The target was the flagellar protein FliT from Comamonadaceae.

Target sequence: MSQILIDYYKAIEDSSHKMLEAAKVEDWDGVVRYEGACAVLIEQLRHKARAEKLSPEHRSEKTRIMQRILRNDAQIRCLAEPWLEQFDSQFAGQPQLLH

Starting antibody Fv, with VH and VL each numbered sequentially: VH: EVQLVQSGAEVKKPGESLKISCKGSGYLLSLYVIAWVRQMPGKGLEWMGMIRFYNVRIRYSPSFQGQVTISADKSITTAYLQWSSLKASDTAMYYCARILPLYGNTLGYWGQGTLVTVSS VL: DIVMTQTPLSSPVTLGQPASISCRSSQSLVTSDGYTLLSWLQQRPGQPPRLLIYKVSDRFSGVPDRFSGSGAGTDFTLKISRVEAEDVGVYYCMQSYQTPYTFGGGTKVEIK

Predicted structure:
């Protein structure tokens, strides 16, 4: 009838994986699209979680899913780092204010 | 759809403080950068500064350095623009926009704007 | 700061006719990798700005192909091949080559 909370975590992981695969081939438009998909799913999960609790038998599965998502995020960050380092130079040269 | 949702319109008196917000739906913080843009009544656009959420780095336009504070709360993907003491000349529309580093740092997505009116 | 100069200030156009907006930067906007960081924004009456064109000529997602951008050196042009009623508004060029990012003064497009 209704979608189980664990299914939202699985869908977020799927979009996270697609985001990583896009990053590996420097498809940065794809990265932004799949990030958007993750954001929508997270909002839906938050809404659903107000009315339902994750079942005890799914807690360890959620933990493993979240660990894989965090690993994907770290890899994407490493792959984007050369571009983000160039962008970070836009923050350089801002005078520090003395106290 | 990626949306930037700003806090509602404000009517203030000179000398009052104000903090306005811009809530995004970005997930991967390393790519999440928000700029603030001012539009005075009947005038053009002025870039005020930006914040990168990943490392909480901030760059102000020299014209706004020391005049406003840009900050963020990463846990709710929200950027803030804050005045400690408003002036009548702060009356303007304030937009947040997402900078897209991979698109040449352009302003690809915009909030709906927050109208701030400061009058004695 | 990089100064962006737009002309004309106002462009009244007959519906269905082309419009052309010019923008000049006070210095080069070209990165070492050969990209020119010039964008065009549209602001319809009562609405926030929206991105039309980035990197001189690249249309952003959802932007109709009647909008096109071009440029060489420090001179850039936005063209609307056939102006429609929904194209009424103010158009801004913007440079994102170096902070502070700066905008042109705007060009008002209106139907005459």
């Amino acid at each position: 009838m209704s979608q189980i909370l664990i299914d939202y975590y699985k869908a977020i992981e799927d979009s996270s994986h697609k985001m990583l695969e896009a990053a590996k081939v420097e498809d940065w438009d794809g990265v932004v699209r799949y990030e958007g998909a993750c954001a929508v799913l997270i909002e839906q999960l938050r809404h659903k979680a107000r009315a339902e609790k994750l079942s005890p038998e799914h807690r360890s599965e959620k933990t493993r899913i979240m660990q894989r998502i965090l690993r994907n995020d770290a890899q994407i960050r490493c792959l984007a780092e050369p571009w983000l380092e160039q962008f970070d130079s836009q923050f350089a040269g801002q005078p520090q204010l003395l106290h | 759809e990626v949306q930037l949702v700003q806090s509602g319109a404000e009517v203030k008196k000179p000398g009052e403080s104000l903090k306005i917000s811009c809530k995004g739906s970005g997930y991967l913080l390393s790519l999440y950068v928000i700029a603030w843009v001012r539009q005075m009544p009947g005038k053009g656009l002025e870039w005020m500064g930006m914040i990168r959420f990943y490392n909480v780095r901030i760059r102000y336009s020299p014209s706004f350095q020391g005049q406003v504070t840009i900050s963020a709360d990463k846990s709710i993907t929200t950027a803030y623009l804050q005045w400690s003491s408003l002036k009548a000349s702060d009356t303007a529309m304030y937009y947040c926009a997402r900078i897209l580093p991979l698109y040449g740092n352009t302003l690809g997505y915009w909030g709906q704007g927050t109208l701030v009116t400061v009058s004695s | 700061d990089i100064v962006m100069t737009q002309t004309p200030l106002s462009s009244p156009v007959t519906l269905g006719q082309p419009a052309s907006i010019s923008c000049r930067s006070s210095q080069s906007l070209v990165t070492s990798d050969g990209y020119t960081l010039l964008s065009w924004l549209q602001q319809r009456p009562g609405q926030p700005p929206r991105l039309l064109i980035y990197k001189v000529s690249d249309r952003f997602s959802g932007v109709p192909d009647r909008f096109s951008g071009s440029g060489a050196g420090t001179d850039f042009t936005l063209k609307i091949s056939r102006v429609e009623a929904e194209d009424v508004g103010v158009y801004y060029c913007m440079q994102s080559y170096q902070t502070p990012y700066t905008f042109g003064g705007g060009t008002k497009v209106e139907i005459k």

All structures and effects on binding described here came from computed models of the complex, and none was measured.

The first round introduced VH P101I in CDR-H3, where proline lay against target L84 and F87. Predicted affinity was much higher, and the variant became the template for further mutations. Isoleucine kept both contacts and also reached target W83, probably filling this hydrophobic patch more completely. Nearby, VH Y103 gained a hydrogen bond to the backbone of target W28, and VH N105 one to target Q86.

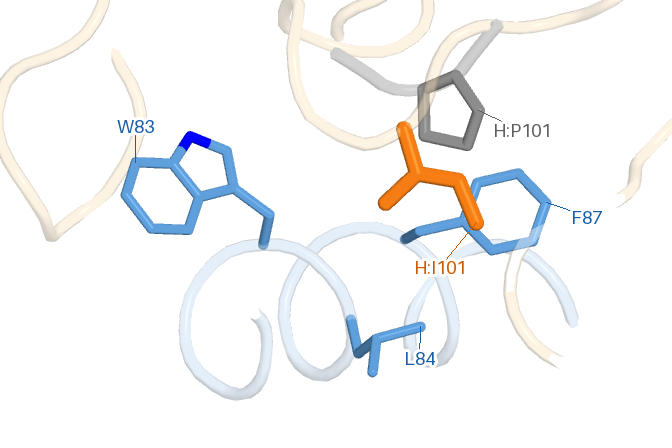
VH P101I beside target W83, L84 and F87, with the old side chain in gray, the new one in orange and the target residues in blue. Throughout, dashed lines are the polar contacts of just the one model drawn; the description keeps to bonds found in a majority of the models.

Round two made VH G26R in CDR-H1, at a glycine that only grazed target E35. The modelled interaction became much weaker, and glycine was kept. Arginine found no steady partner, and neighbouring VH Y27 lost contact with target I42. The loop may need the small size or backbone freedom of glycine to seat that tyrosine.

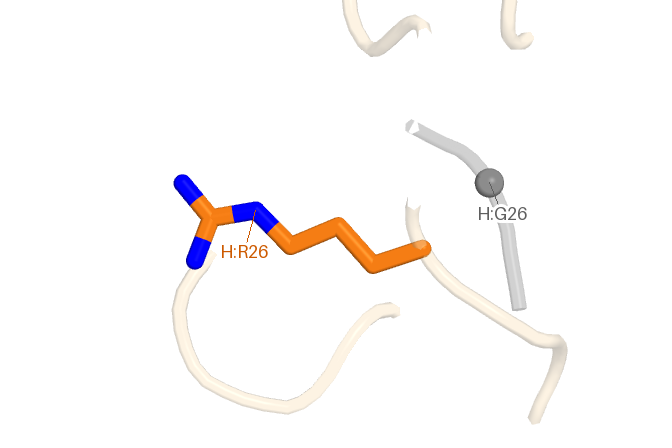
VH G26R, with the old binder laid onto the new pose.

Round three combined VH R57K/R98Y. In CDR-H2, R57 touched target F91 and Q96 and hydrogen-bonded to the F91 backbone; in CDR-H3, R98 formed a salt bridge with target E35. By the model, the variant was far less likely to bind, and it was dropped. Lysine retained only the F91 contact, while tyrosine traded the salt bridge for contact with target V32. The pose shifted, and VH Y103 lost its hydrogen bonds to target W28 and D29. The missing charge pair was a plausible cause, although neither mutation was tested alone.

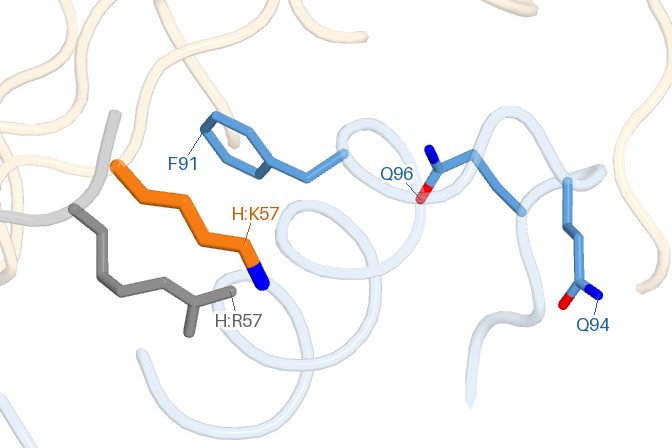
VH R57K with target F91, Q94 and Q96.

VH V56Q, in round four, altered a CDR-H2 valine that brushed target L98. Predicted affinity stayed about level, and the template stood. Glutamine made no lasting contact, suggesting that this peripheral position contributed little.

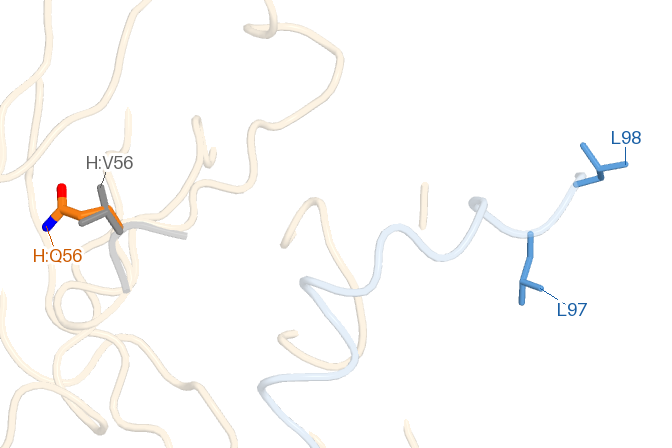
VH V56Q near target L97 and L98.

Round five turned to CDR-L1 with VL Y35L, at a tyrosine in marginal contact with target W83. The modelled interaction was essentially unchanged, so tyrosine stayed. Leucine did not engage the target, and the ring's glancing contact appeared dispensable.

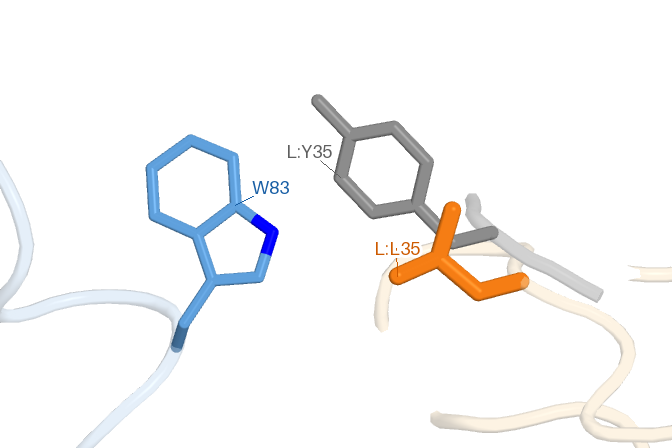
VL Y35L near target W83.

In round six, VH I101F replaced the isoleucine resting on target W83, L84 and F87. Predicted affinity fell sharply, and isoleucine was retained. Phenylalanine touched the same residues, but VH L102 lost target A80, and both VH N105 and VL T31 lost target Q86. Despite some contacts gained elsewhere, the bulkier ring probably disturbed the fit of the surrounding loop.

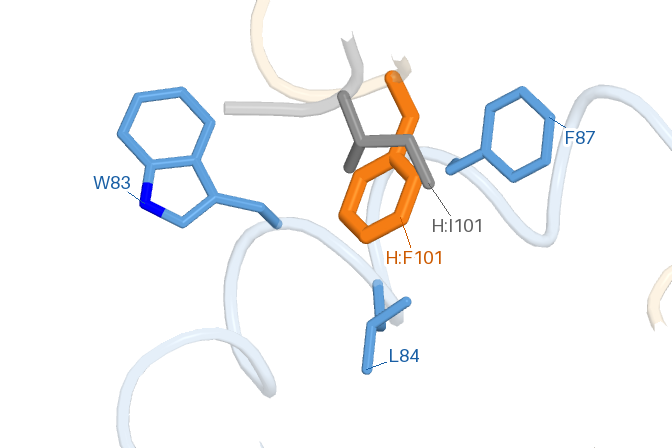
VH I101F against target W83, L84 and F87.

Round seven tested VH S30L in CDR-H1, where serine only just reached target R77 and L84. The model rated the variant about as likely to bind as the template, and it was not carried forward. Leucine made fuller contact with both residues, apparently without burying enough surface to matter.

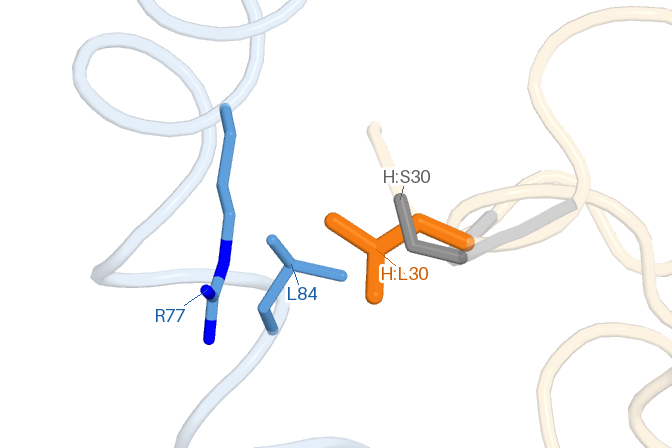
VH S30L with target R77 and L84.

VH R59F followed in round eight. This CDR-H2 arginine lay along target F91 and Q94 and hydrogen-bonded to the backbone of target F91 and A92. Predicted affinity hardly moved, leaving the template as it was. Phenylalanine kept the packing without those bonds, while VL T99 gained a hydrogen bond to the backbone of target Q90, which may have offset the loss.

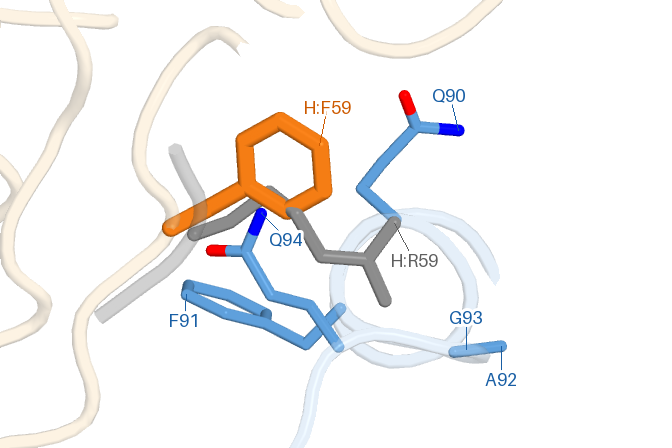
VH R59F beside the target segment from Q90 to Q94.

Round nine, VH R57G, removed the side chain that met target F91 and Q96. The modelled interaction remained about as strong, and the template was kept. Glycine only skimmed F91, so the arginine's contacts, including its hydrogen bond, seemed to bring little net benefit. This also pointed to VH R98Y as the likelier problem in round three.

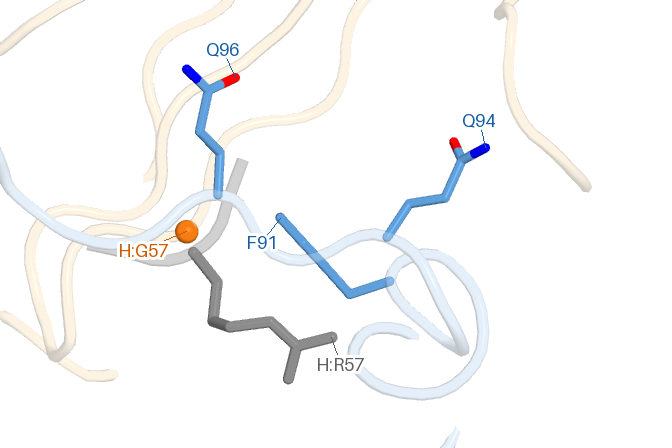
VH R57G with target F91, Q94 and Q96.

In round ten, VH I101L exchanged the isoleucine on target W83, L84 and F87 for its isomer. Predicted affinity was lower, and the mutation was discarded. Leucine held L84 and F87 but missed W83, and VL T31 lost target Q86. Since the isomers are similar in size and hydrophobicity, the patch probably selected for shape, favoring a branch close to the backbone.

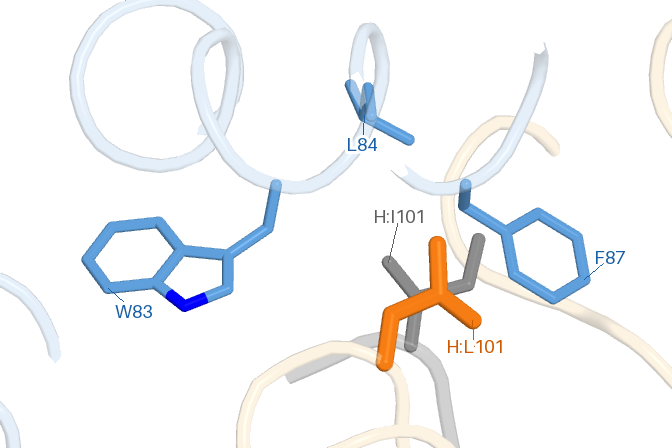
VH I101L against target W83, L84 and F87.

Round eleven paired VH Y27W/R98T. Y27 of CDR-H1 sat among target M19, E35, C38, I42 and D73, with a hydrogen bond to D73 and a backbone hydrogen bond to E35; R98 supplied the salt bridge to E35. The modelled interaction weakened greatly, and the pair was rejected. Neither new residue held a steady contact, and VH L28 lost its hold on target M19, E35 and D73. Tryptophan may have been too large for the site, and threonine could not replace the charge, but their effects could not be separated.

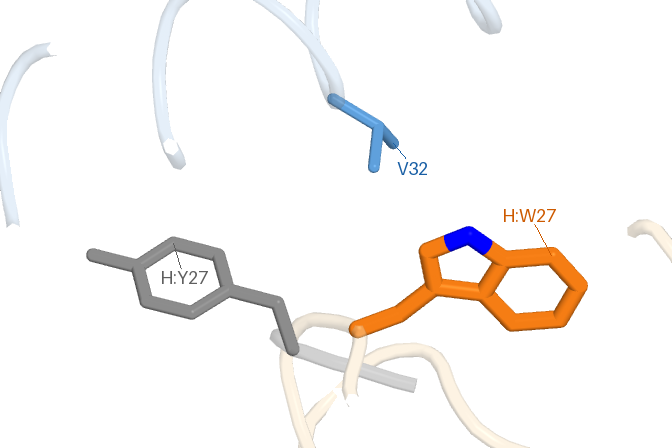
VH Y27W near target V32, with the old binder laid onto the new pose.

Round twelve spanned both chains with VH R57D/VL D33N. The arginine contacted target F91 and Q96, whereas the CDR-L1 aspartate had no steady partner. This variant was more likely to bind, by the model, and became the template. VH D57 lightly touched target Q96, VL N33 brushed target P82, and VH V2 gained contact with target V32. These modest contacts did not explain the gain, and neither mutation could be credited alone.

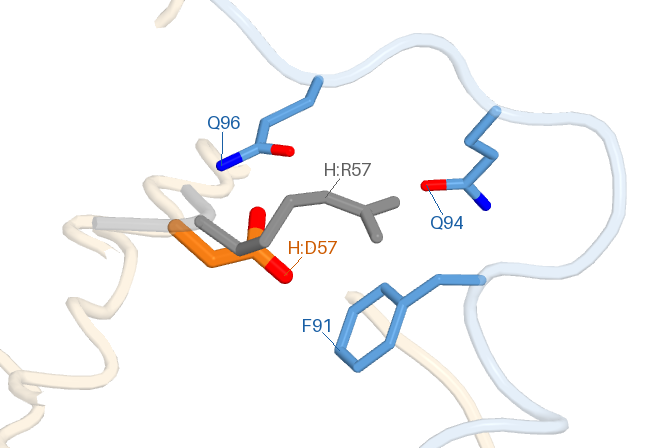
VH R57D with target F91, Q94 and Q96.

VH S30F, in round thirteen, revisited the serine at the edge of target R77 and L84. Predicted affinity rose, and the mutation joined the template. Phenylalanine lay against both residues and extended to target I76, although VH L31 lost target A80. Leucine had not reached I76 on the earlier template, so the broader ring probably covered more of this helical surface.

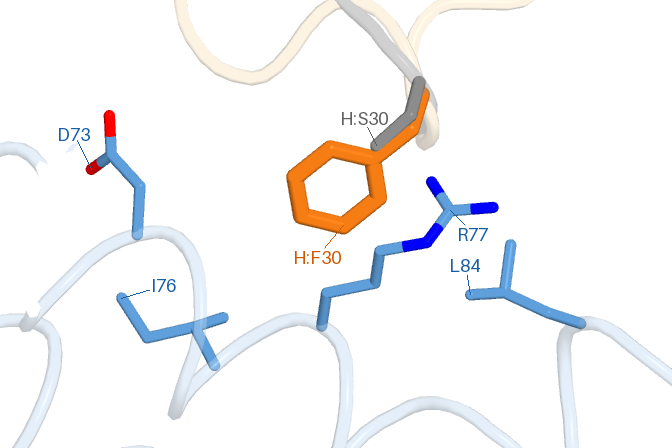
VH S30F with target D73, I76, R77 and L84.

Round fourteen made VH L28D in CDR-H1, where leucine nestled against target M19, D73 and I76 and its backbone hydrogen-bonded to target E35. The model judged binding far less likely, and leucine stayed. Aspartate brought a negative charge close to E35, the pose shifted, and VH Y27 lost target M19 and E35. Charge repulsion and the loss of hydrophobic contact probably acted together.

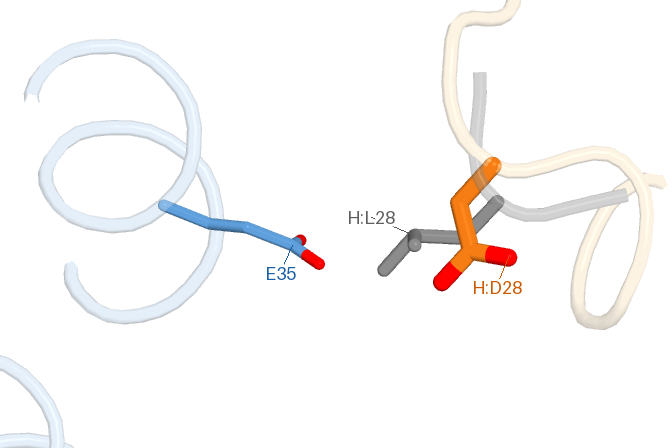
VH L28D near target E35, with the old binder laid onto the new pose.

In round fifteen, VL T99N changed a CDR-L3 threonine that leaned on target F91. There was no appreciable change in predicted affinity, and the template stood. Asparagine made the same contact, suggesting that either small polar side chain could serve.

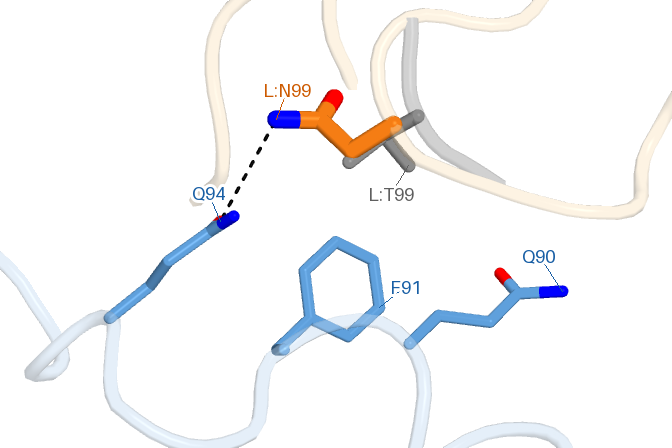
VL T99N with target Q90, F91 and Q94.

Round sixteen tested VH R52L at a CDR-H2 arginine that formed a salt bridge with target D88. The modelled interaction held roughly steady, and the mutation was not adopted. Leucine merely grazed target F87, and VH F30 lost target L84. The bridge seemed to be worth little, as can happen when water competes for the charged groups.

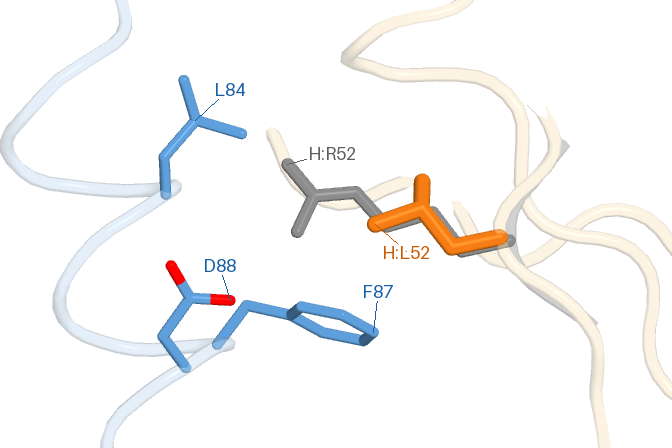
VH R52L with target L84, F87 and D88.

VH L28Q/VL Y35S came in round seventeen, replacing the leucine on target M19, D73 and I76 and the tyrosine at the fringe of target W83. Predicted affinity dropped, and the template was retained. Neither new residue made steady contact, and VH Y27 lost its backbone hydrogen bond to target E35. Because VL position 35 had tolerated leucine, lost hydrophobic contact at VH position 28 was the likelier cause, though it was not isolated.

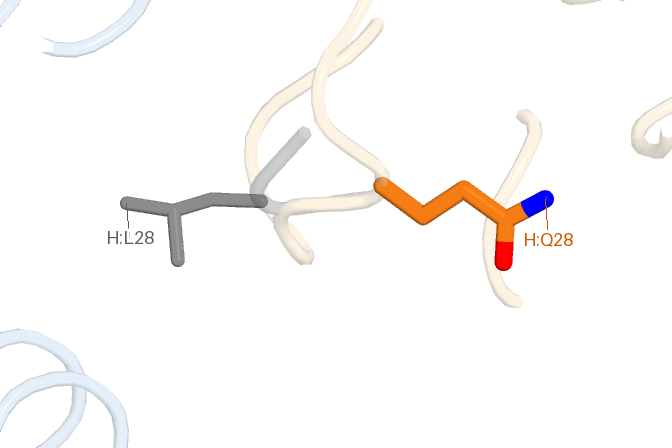
VH L28Q, with the old binder laid onto the new pose.

Round eighteen combined VH R98S/N105S in CDR-H3. R98 paired with target E35, while N105 hydrogen-bonded to target Q86 and touched target F87. The result was a far weaker modelled interaction, and neither mutation was kept. S98 had no stable partner, S105 only brushed target F87 and Q90, and VH Y27 lost target M19 and E35. Both serines were probably too short to maintain the polar links, and the loss at E35 may have loosened CDR-H1 as well.

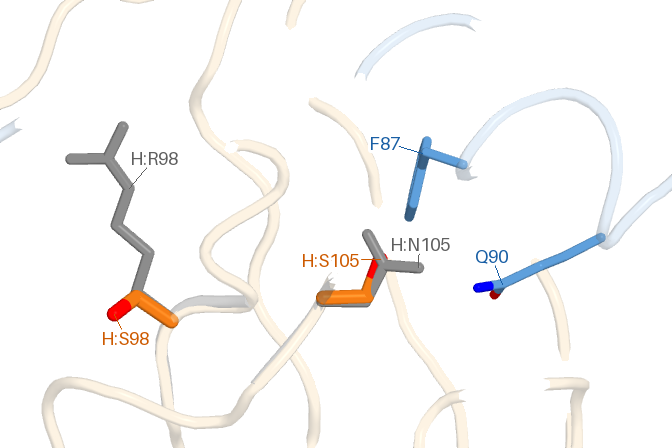
VH R98S/N105S with target F87 and Q90, the old binder laid onto the new pose.

The best design overall was the template from round thirteen, carrying VH S30F/R57D/P101I and VL D33N. Its predicted affinity was much higher than that of the starting Fv, and its interface was modelled with confidence.

Final sequence: VH: EVQLVQSGAEVKKPGESLKISCKGSGYLLFLYVIAWVRQMPGKGLEWMGMIRFYNVDIRYSPSFQGQVTISADKSITTAYLQWSSLKASDTAMYYCARILILYGNTLGYWGQGTLVTVSS VL: DIVMTQTPLSSPVTLGQPASISCRSSQSLVTSNGYTLLSWLQQRPGQPPRLLIYKVSDRFSGVPDRFSGSGAGTDFTLKISRVEAEDVGVYYCMQSYQTPYTFGGGTKVEIK

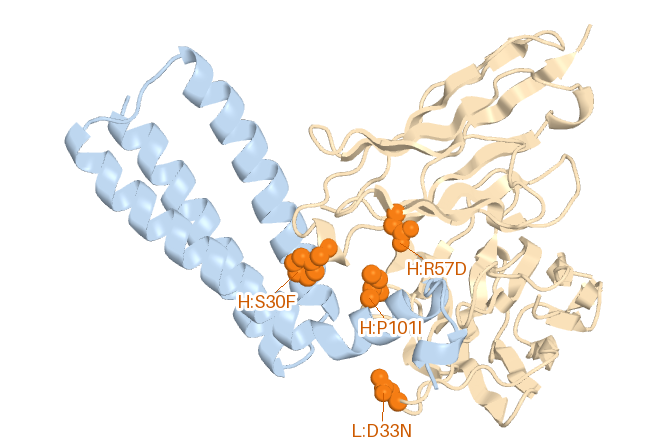
The whole final complex, with the target in pale blue, the binder in pale orange and the side chains that differ from the start as orange spheres.

The predictions favored a binder that fitted two neighbouring areas of the FliT helices. Around target M19, E35, D73 and I76, they favored tyrosine at VH 27 and hydrophobic leucine at VH 28, preceded by glycine at VH 26. Arginine at VH 98 paired with target E35, and every variant lacking it fared far worse, although each carried a second mutation. At VH 30, an aromatic ring spanning target I76, R77 and L84 was preferred.

On target W83, L84 and F87, the predictions favored isoleucine at VH 101 over proline, leucine or phenylalanine. Hydrogen bonds surrounded this patch, from VH Y103 to target W28 and D29, from VH N105 to target Q86, and from CDR-L3 to target Q90. VH 52, 56, 57 and 59 and VL 35 and 99 tolerated the single mutations tried, and VH D57 with VL N33 was favored as a pair. The changes to avoid, by the model, were a large side chain at VH 26, a polar or acidic one at VH 28, extra bulk or different branching at VH 101, and combinations that stripped target E35 of its partners.